# A nanobody against a PTS EIIA type-4 domain

The target was a PTS EIIA type-4 domain-containing protein from Lactobacillaceae, and the starting design was a nanobody (VHH) of 113 residues. The structures described here were computed, and every effect on binding is a prediction rather than a measurement.

Target sequence: MIGIIITGHGHFATGIQSTIKLLSGDQDKLIAIDFEEGMTADQLQERFKTAVSDLGEITGLAFFTDIPGGTPFNQAVMYKTAHDAVTVLSGTNVSMIMEVLFQRELNVDQFEQAAITAGQSGVVAFKQTERQTPDDDEDGI

Starting design: DVQLQASGGGSVQAGGSLRLSCVASQNVSNFITTGWYRQVPGSQRERVALIYKTRKQYAGSVEGRFTISRDNAKNSIYLQMNNLKPEDSAVYYCRALLNRVYWGQGTQVTVSS

Computed backbone of the complex, before any changes:
Amino acid sequence: MIGIIITGHGHFATGIQSTIKLLSGDQDKLIAIDFEEGMTADQLQERFKTAVSDLGEITGLAFFTDIPGGTPFNQAVMYKTAHDAVTVLSGTNVSMIMEVLFQRELNVDQFEQAAITAGQSGVVAFKQTERQTPDDDEDGI
Amino acid sequence: DVQLQASGGGSVQAGGSLRLSCVASQNVSNFITTGWYRQVPGSQRERVALIYKTRKQYAGSVEGRFTISRDNAKNSIYLQMNNLKPEDSAVYYCRALLNRVYWGQGTQVTVSS
């Protein structure tokens, strides 16, 4: 199955992980790594290597990051350039991860596309298409 | 408030089949996730099968043998268990997430070799 590393600034990763645990229970081969104040990029990269070892046997690896171009994203990209079957995703939301948790047997490219589609579908605003104004507006009468 | 009533457990020989049922006190289509978990004495409950939207997930140890489904008309969630093994013996609990997590009371499955 695809292994998952969630990583981002502050407690983004463990915060997302706590939501996933509530919605679906514990998930195998999913590790959260927070990039907290005081951590260096090199320290984060070593945390990624340790996490990949802890994931065990995986058919591919997906990084879910918070912000494009942030240190977690950039270090995940550096990891990808050195390893096969790795995808790096950003702008992570709960919908993105919840949908692909059920699709971990896909190959990395298919998994990446499914994650992007799910994430975009989860970004909505409440809209009311049409309503009559509730007032009995009486202009100056 | 959600009530979940699990049934369908029993004793069966290895290779046999059982169908677990979980009847909910409200429409099962309202649940964010629904699933079946199992527990042996002295261990934590483990996820056996889960439904999220149209997607289903199974523990590796039951994949290909167990099928989770739901019937919205009967407010029911099912677990079809085929080719049962002694290691499948456990108390099985249905679980639903709505505003919070709700558990059924459990039903015992015992598989003899």

Residues are numbered sequentially along each chain, without an antibody numbering scheme. The starting design could not be placed on the target with confidence, so none of its residues had reliable contacts. Each round altered the best design so far and was compared with it.

## Positions across the three CDRs

Round 1 made the change R95L in the binder's CDR3, replacing an arginine that had no established partner on the target. The variant ranked lower, and its placement was also uncertain. Leucine gives up arginine's charge and hydrogen-bond donors, but there were no contacts to show whether that was the cause.

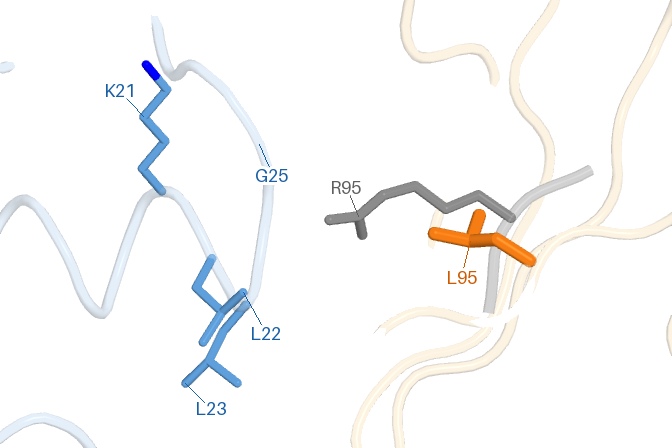
R95L is shown near target K21, L22, L23 and G25, with the old side chain gray, the new one orange and the target's residues blue. Only one of the repeated predictions is pictured each time, with dashes for its possible hydrogen bonds; the description keeps to bonds found in a majority of the models.

In round 2, R55Q put a neutral polar side chain into CDR2, where the arginine's contacts were likewise unknown. The change was predicted to be harmless, with the ranking about level. The nanobody still had no well-defined position, so this said little about what the charge might do in an interface. The starting design was kept.

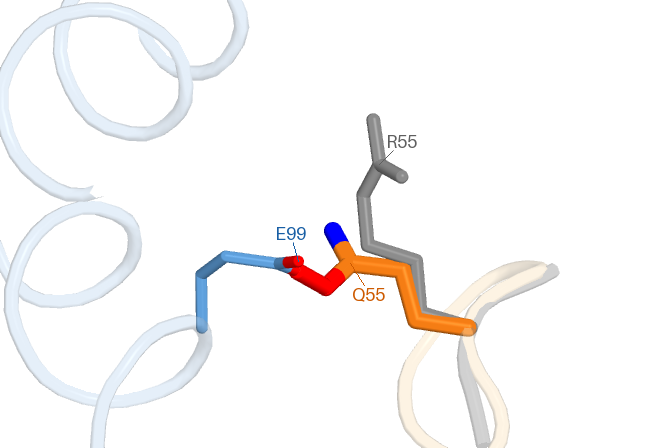
R55Q is shown near target E99, with the old binder laid onto the new pose.

Round 3 tried Y52S, at a CDR2 tyrosine with no known contacts. Predicted binding was weaker, and the binding mode remained unresolved. Serine keeps a hydroxyl but loses the ring, so the loss of aromatic surface was one possible cause.

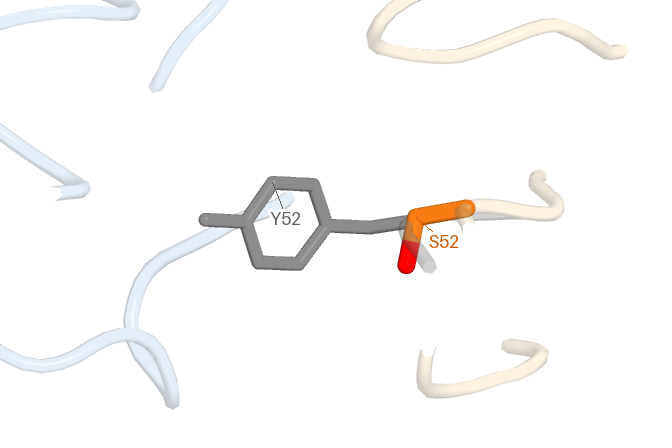
Y52S is shown with the old binder laid onto the new pose and no target residue close enough to draw.

Round 4 moved to CDR1 with T33R, at a threonine that could not be assigned a partner. The predicted effect was negative. No dependable placement emerged, leaving it open whether arginine's length, its charge or the loss of threonine mattered.

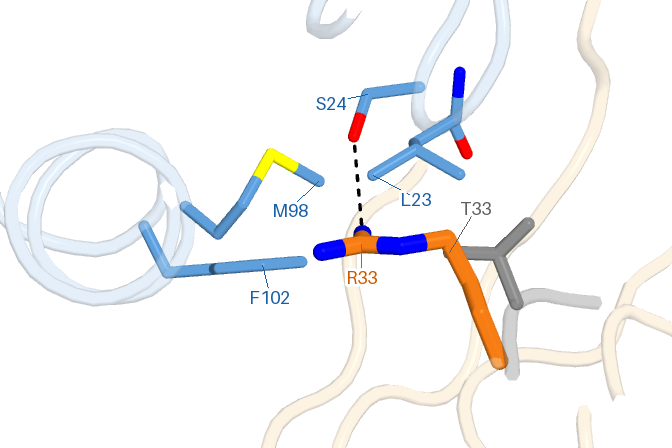
T33R is shown with target L23, S24, M98 and F102.

## CDR2 positions 50 and 52

In round 5, L50R exchanged a CDR2 leucine of undetermined role for a long, charged residue. This was predicted to be harmful. The variant had no trustworthy contacts, though a charge is generally costly where a hydrophobic side chain would otherwise be buried.

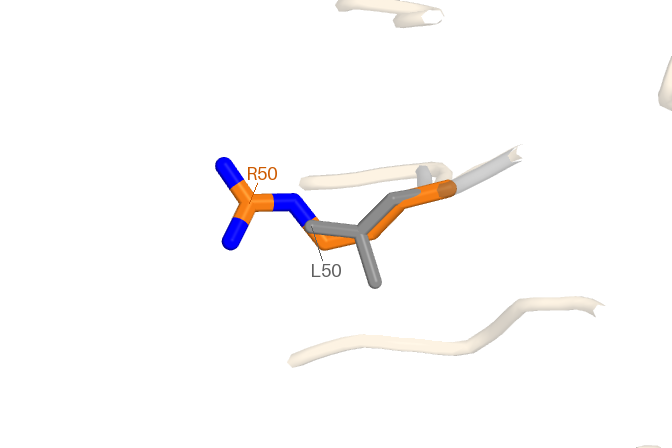
L50R is shown with the old binder laid onto the new pose and no target residue within drawing range.

Round 6 combined L50P and Y52H, at two positions whose partners were still unknown. The pair ranked lower, again without a settled orientation. Proline can disrupt a strand and histidine offers a smaller, more polar ring than tyrosine, but the result could not be assigned to either change.

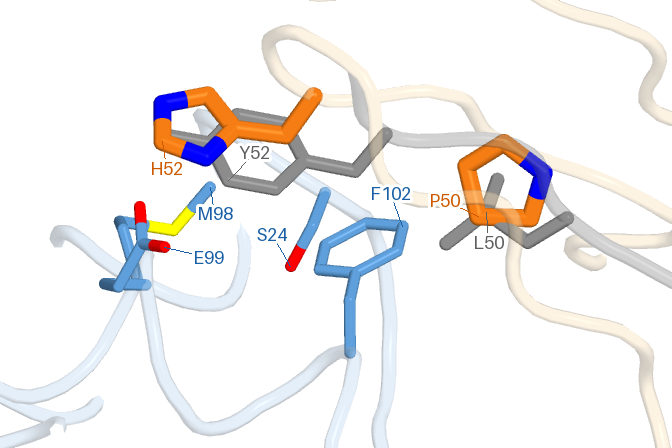
L50P and Y52H are shown with target S24, M98, E99 and F102.

Round 7 placed a short acidic side chain at the same tyrosine with Y52D. Predicted binding weakened, and the complex stayed ill-defined. As with serine, the missing ring may have been responsible.

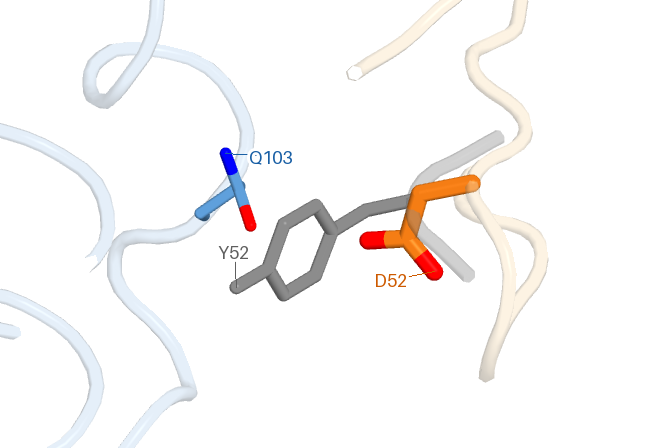
Y52D is shown near target Q103, with the old binder laid onto the new pose.

Round 8 gave that tyrosine's place to the opposite charge with Y52R. The design ranked lower and yielded no reliable contacts. Since neutral, acidic and basic replacements had all fallen behind, losing tyrosine seemed to matter more than the charge introduced.

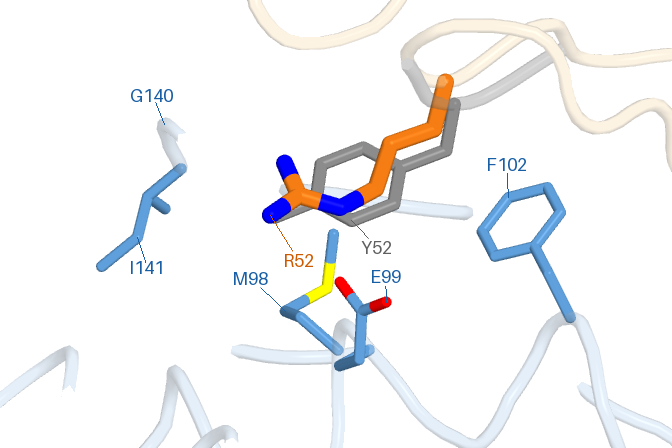
Y52R is shown with target M98, E99, F102, G140 and I141.

In round 9, L50G removed the leucine side chain altogether, its contacts still undefined. The predicted effect was negative, and the placement remained doubtful. Together with L50R, this hinted that leucine's hydrophobic bulk was useful, either for binding or for the nanobody's own structure. The starting design remained the best design so far.

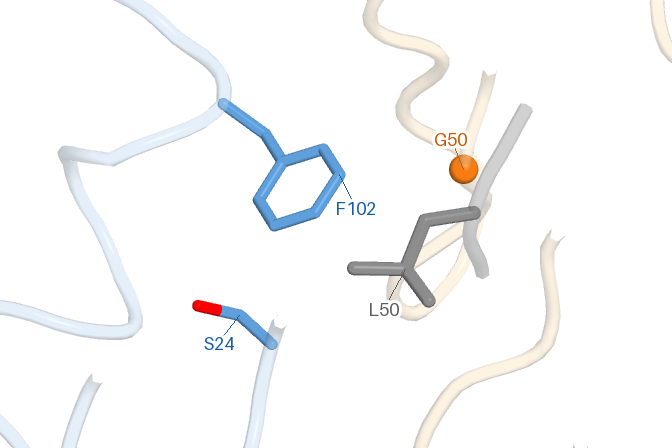
L50G is shown with target S24 and F102.

## CDR2 positions 57 and 55

Round 10 introduced Q57F in CDR2, replacing a glutamine with no identifiable partner. The variant ranked higher and became the best design so far. The nanobody now had a credible position on the target, with F57 lying against target F102. Two phenyl rings can bury each other's hydrophobic surface, and this pairing probably supplied an anchor that the polar glutamine could not.

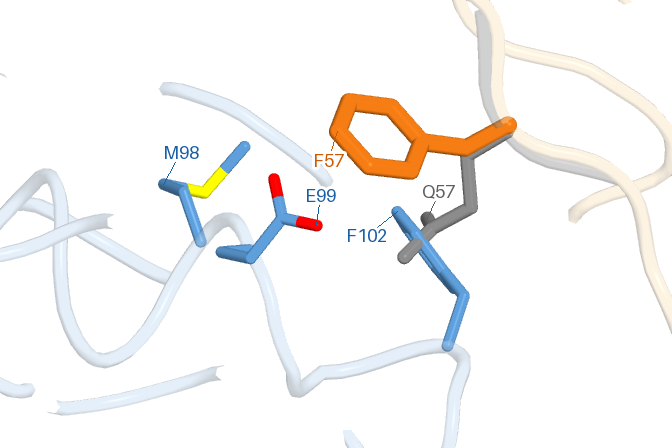
Q57F is shown with target M98, E99 and F102, with the old binder laid onto the new pose.

Round 11 made R55A in the F57 design, where binder R55 formed a salt bridge with target E99. The change was predicted to be harmful and was dropped. The variant could no longer be placed reliably, plausibly because alanine can neither reach nor pair with the carboxylate. R55Q had also removed the charge, with little effect, but in a design with no established salt bridge to lose. Glutamine was not tested alongside F57.

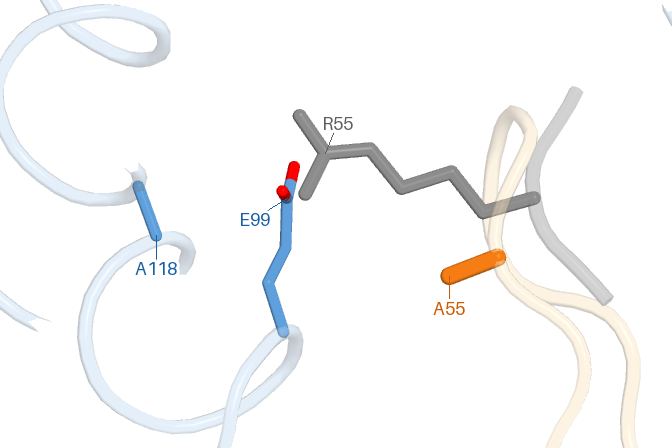
R55A is shown with target E99 and A118.

## CDR3 and the target's leucine pair

In round 12, R95W replaced the CDR3 arginine that hydrogen-bonded to the backbone of target L22 and L23. Predicted binding was far weaker, and the defined binding mode was lost. Arginine can donate hydrogen bonds to several backbone carbonyls at once, which the bulky, rigid indole of tryptophan cannot match. Leucine, which ranked lower in round 1, cannot do so either, so both results suggested a need for arginine's reach and donors.

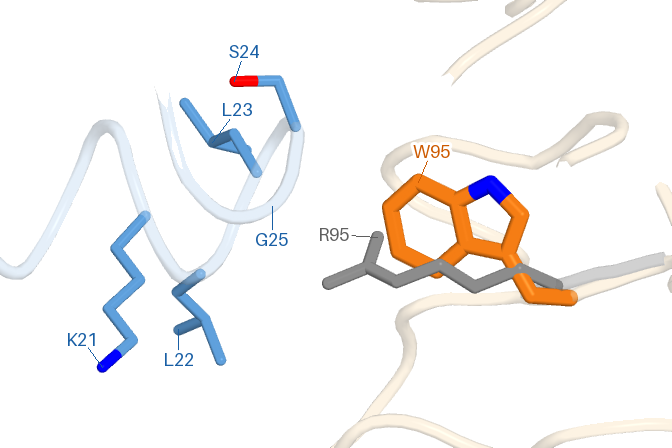
R95W is shown with target K21, L22, L23, S24 and G25, with the variant laid onto the earlier design's pose.

Round 13 tried L97E, at a CDR3 leucine that rested against target L22 and L23. This variant ranked far lower, and its position on the target became uncertain. A likely reason is that glutamate would have to shed water beside two hydrophobic side chains that offer its charge no partner.

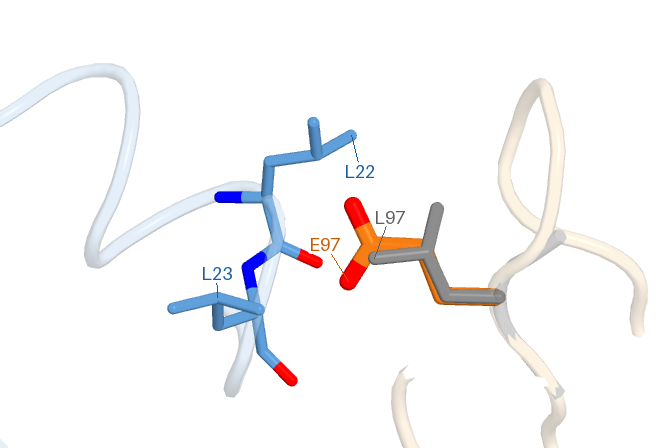
L97E is shown with target L22 and L23, with the variant laid onto the earlier design's pose.

Round 14 shortened that same leucine, still touching target L22 and L23, with L97S. The change was predicted to be helpful and was carried forward with Q57F. S97 kept contact with L22 alone, while binder I32 in CDR1 gained a contact with L23. The smaller side chain may have let CDR1 settle closer to the target. Position 97 evidently did not need to be hydrophobic, so glutamate's penalty more likely came from its charge, perhaps combined with its length, than from losing leucine.

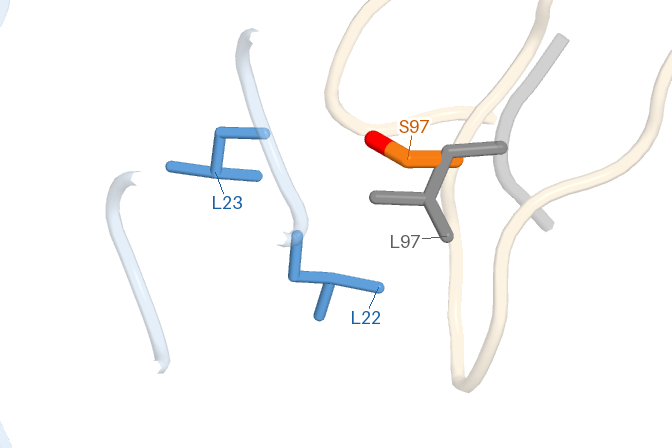
L97S is shown with target L22 and L23.

## CDR2 and CDR1 around target L23

Round 15 made Y52W in the design carrying F57 and S97, where the CDR2 tyrosine lay against target M98. Predicted binding was stronger, and this became the best design so far. W52 kept the M98 contact and also reached target L23 and V94. The larger ring system probably covered more of this hydrophobic patch, spanning two stretches of the target's chain. That reading fitted the lower ranks of serine, aspartate and arginine, although those had been tested in the starting design.

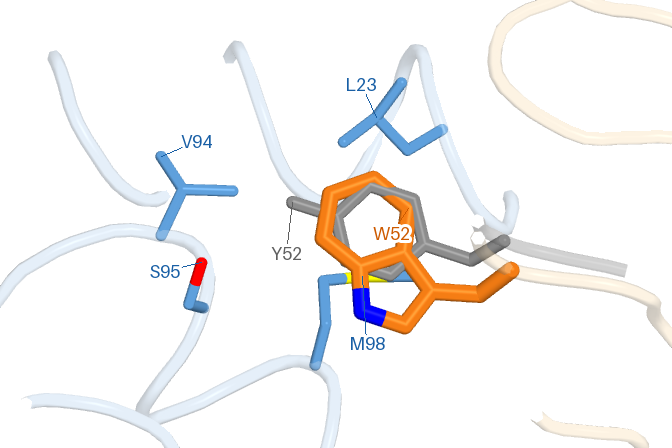
Y52W is shown with target L23, V94, S95 and M98.

Round 16 paired I32L in CDR1 with K53R in CDR2. Binder I32 had been touching target L23, and binder K53 had been hydrogen-bonded to target S95. The predicted effect was positive, and both changes were kept. L32 still met L23, while R53 lost the hydrogen bond and only grazed S95. Leucine's different branching might fit L23 better, but the contacts did not explain the gain, and neither change was tested alone.

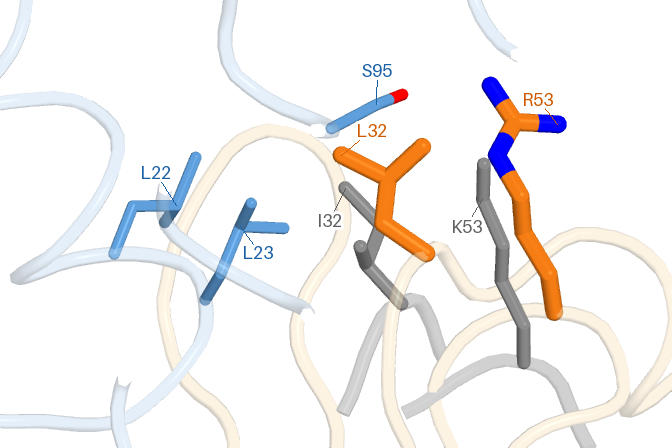
I32L and K53R are shown with target L22, L23 and S95.

## The resulting interface

The best design overall carried I32L, Y52W, K53R, Q57F and L97S. It ranked far higher than the starting design, and its interface was predicted with confidence.

Final design: DVQLQASGGGSVQAGGSLRLSCVASQNVSNFLTTGWYRQVPGSQRERVALIWRTRKFYAGSVEGRFTISRDNAKNSIYLQMNNLKPEDSAVYYCRASLNRVYWGQGTQVTVSS

The site was largely helical, comprising target K21 to S24 and V94, S95, M98 and E99, with G25, F102 and Q103 in loops. On one side, binder L32, T33 and W52 surrounded target L23, while binder S97 and V101 met target L22. Binder R95 hydrogen-bonded to the backbone of target K21, L22 and L23. Binder T33 and the framework residue Y37 added hydrogen bonds to the backbone of target L23 and S24, respectively.

On the other side, binder F57, L50 and the framework residue R47 gathered around target F102, with L50 also touching target S24. Binder F57 lay against target E99 as well, and R55 kept its salt bridge to that residue. These contacts offered a possible explanation, in hindsight, for the early rounds: changes at binder positions 33, 50 and 95 had removed side chains that came to sit in the interface.

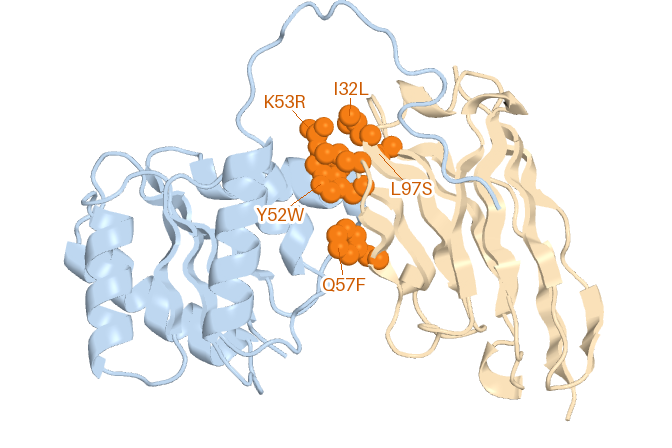
The whole final complex is shown with the target pale blue, the binder pale orange and the side chains that differ from the start as orange spheres.

## What this target wants from a binder

The predictions favor aromatic side chains on two hydrophobic areas: phenylalanine at binder position 57 against target F102, and tryptophan at 52 across target L23, V94 and M98. They also favor arginine at binder position 95, to hydrogen-bond with the target backbone from K21 to L23, and at 55, to pair with target E99.

Near target L22, the predictions prefer a small, uncharged serine at binder position 97, which may leave room for CDR1 to reach target L23. They support keeping binder L50 and T33, though replacements there were tested only while the placement was uncertain. Binder L32 and R53 are supported only as a pair.

The changes to avoid, on these predictions, are above all glutamate at binder position 97 and tryptophan at 95. Also disfavored are leucine at 95, alanine at 55, serine or a charged residue at 52, arginine or glycine at 50, and arginine at 33.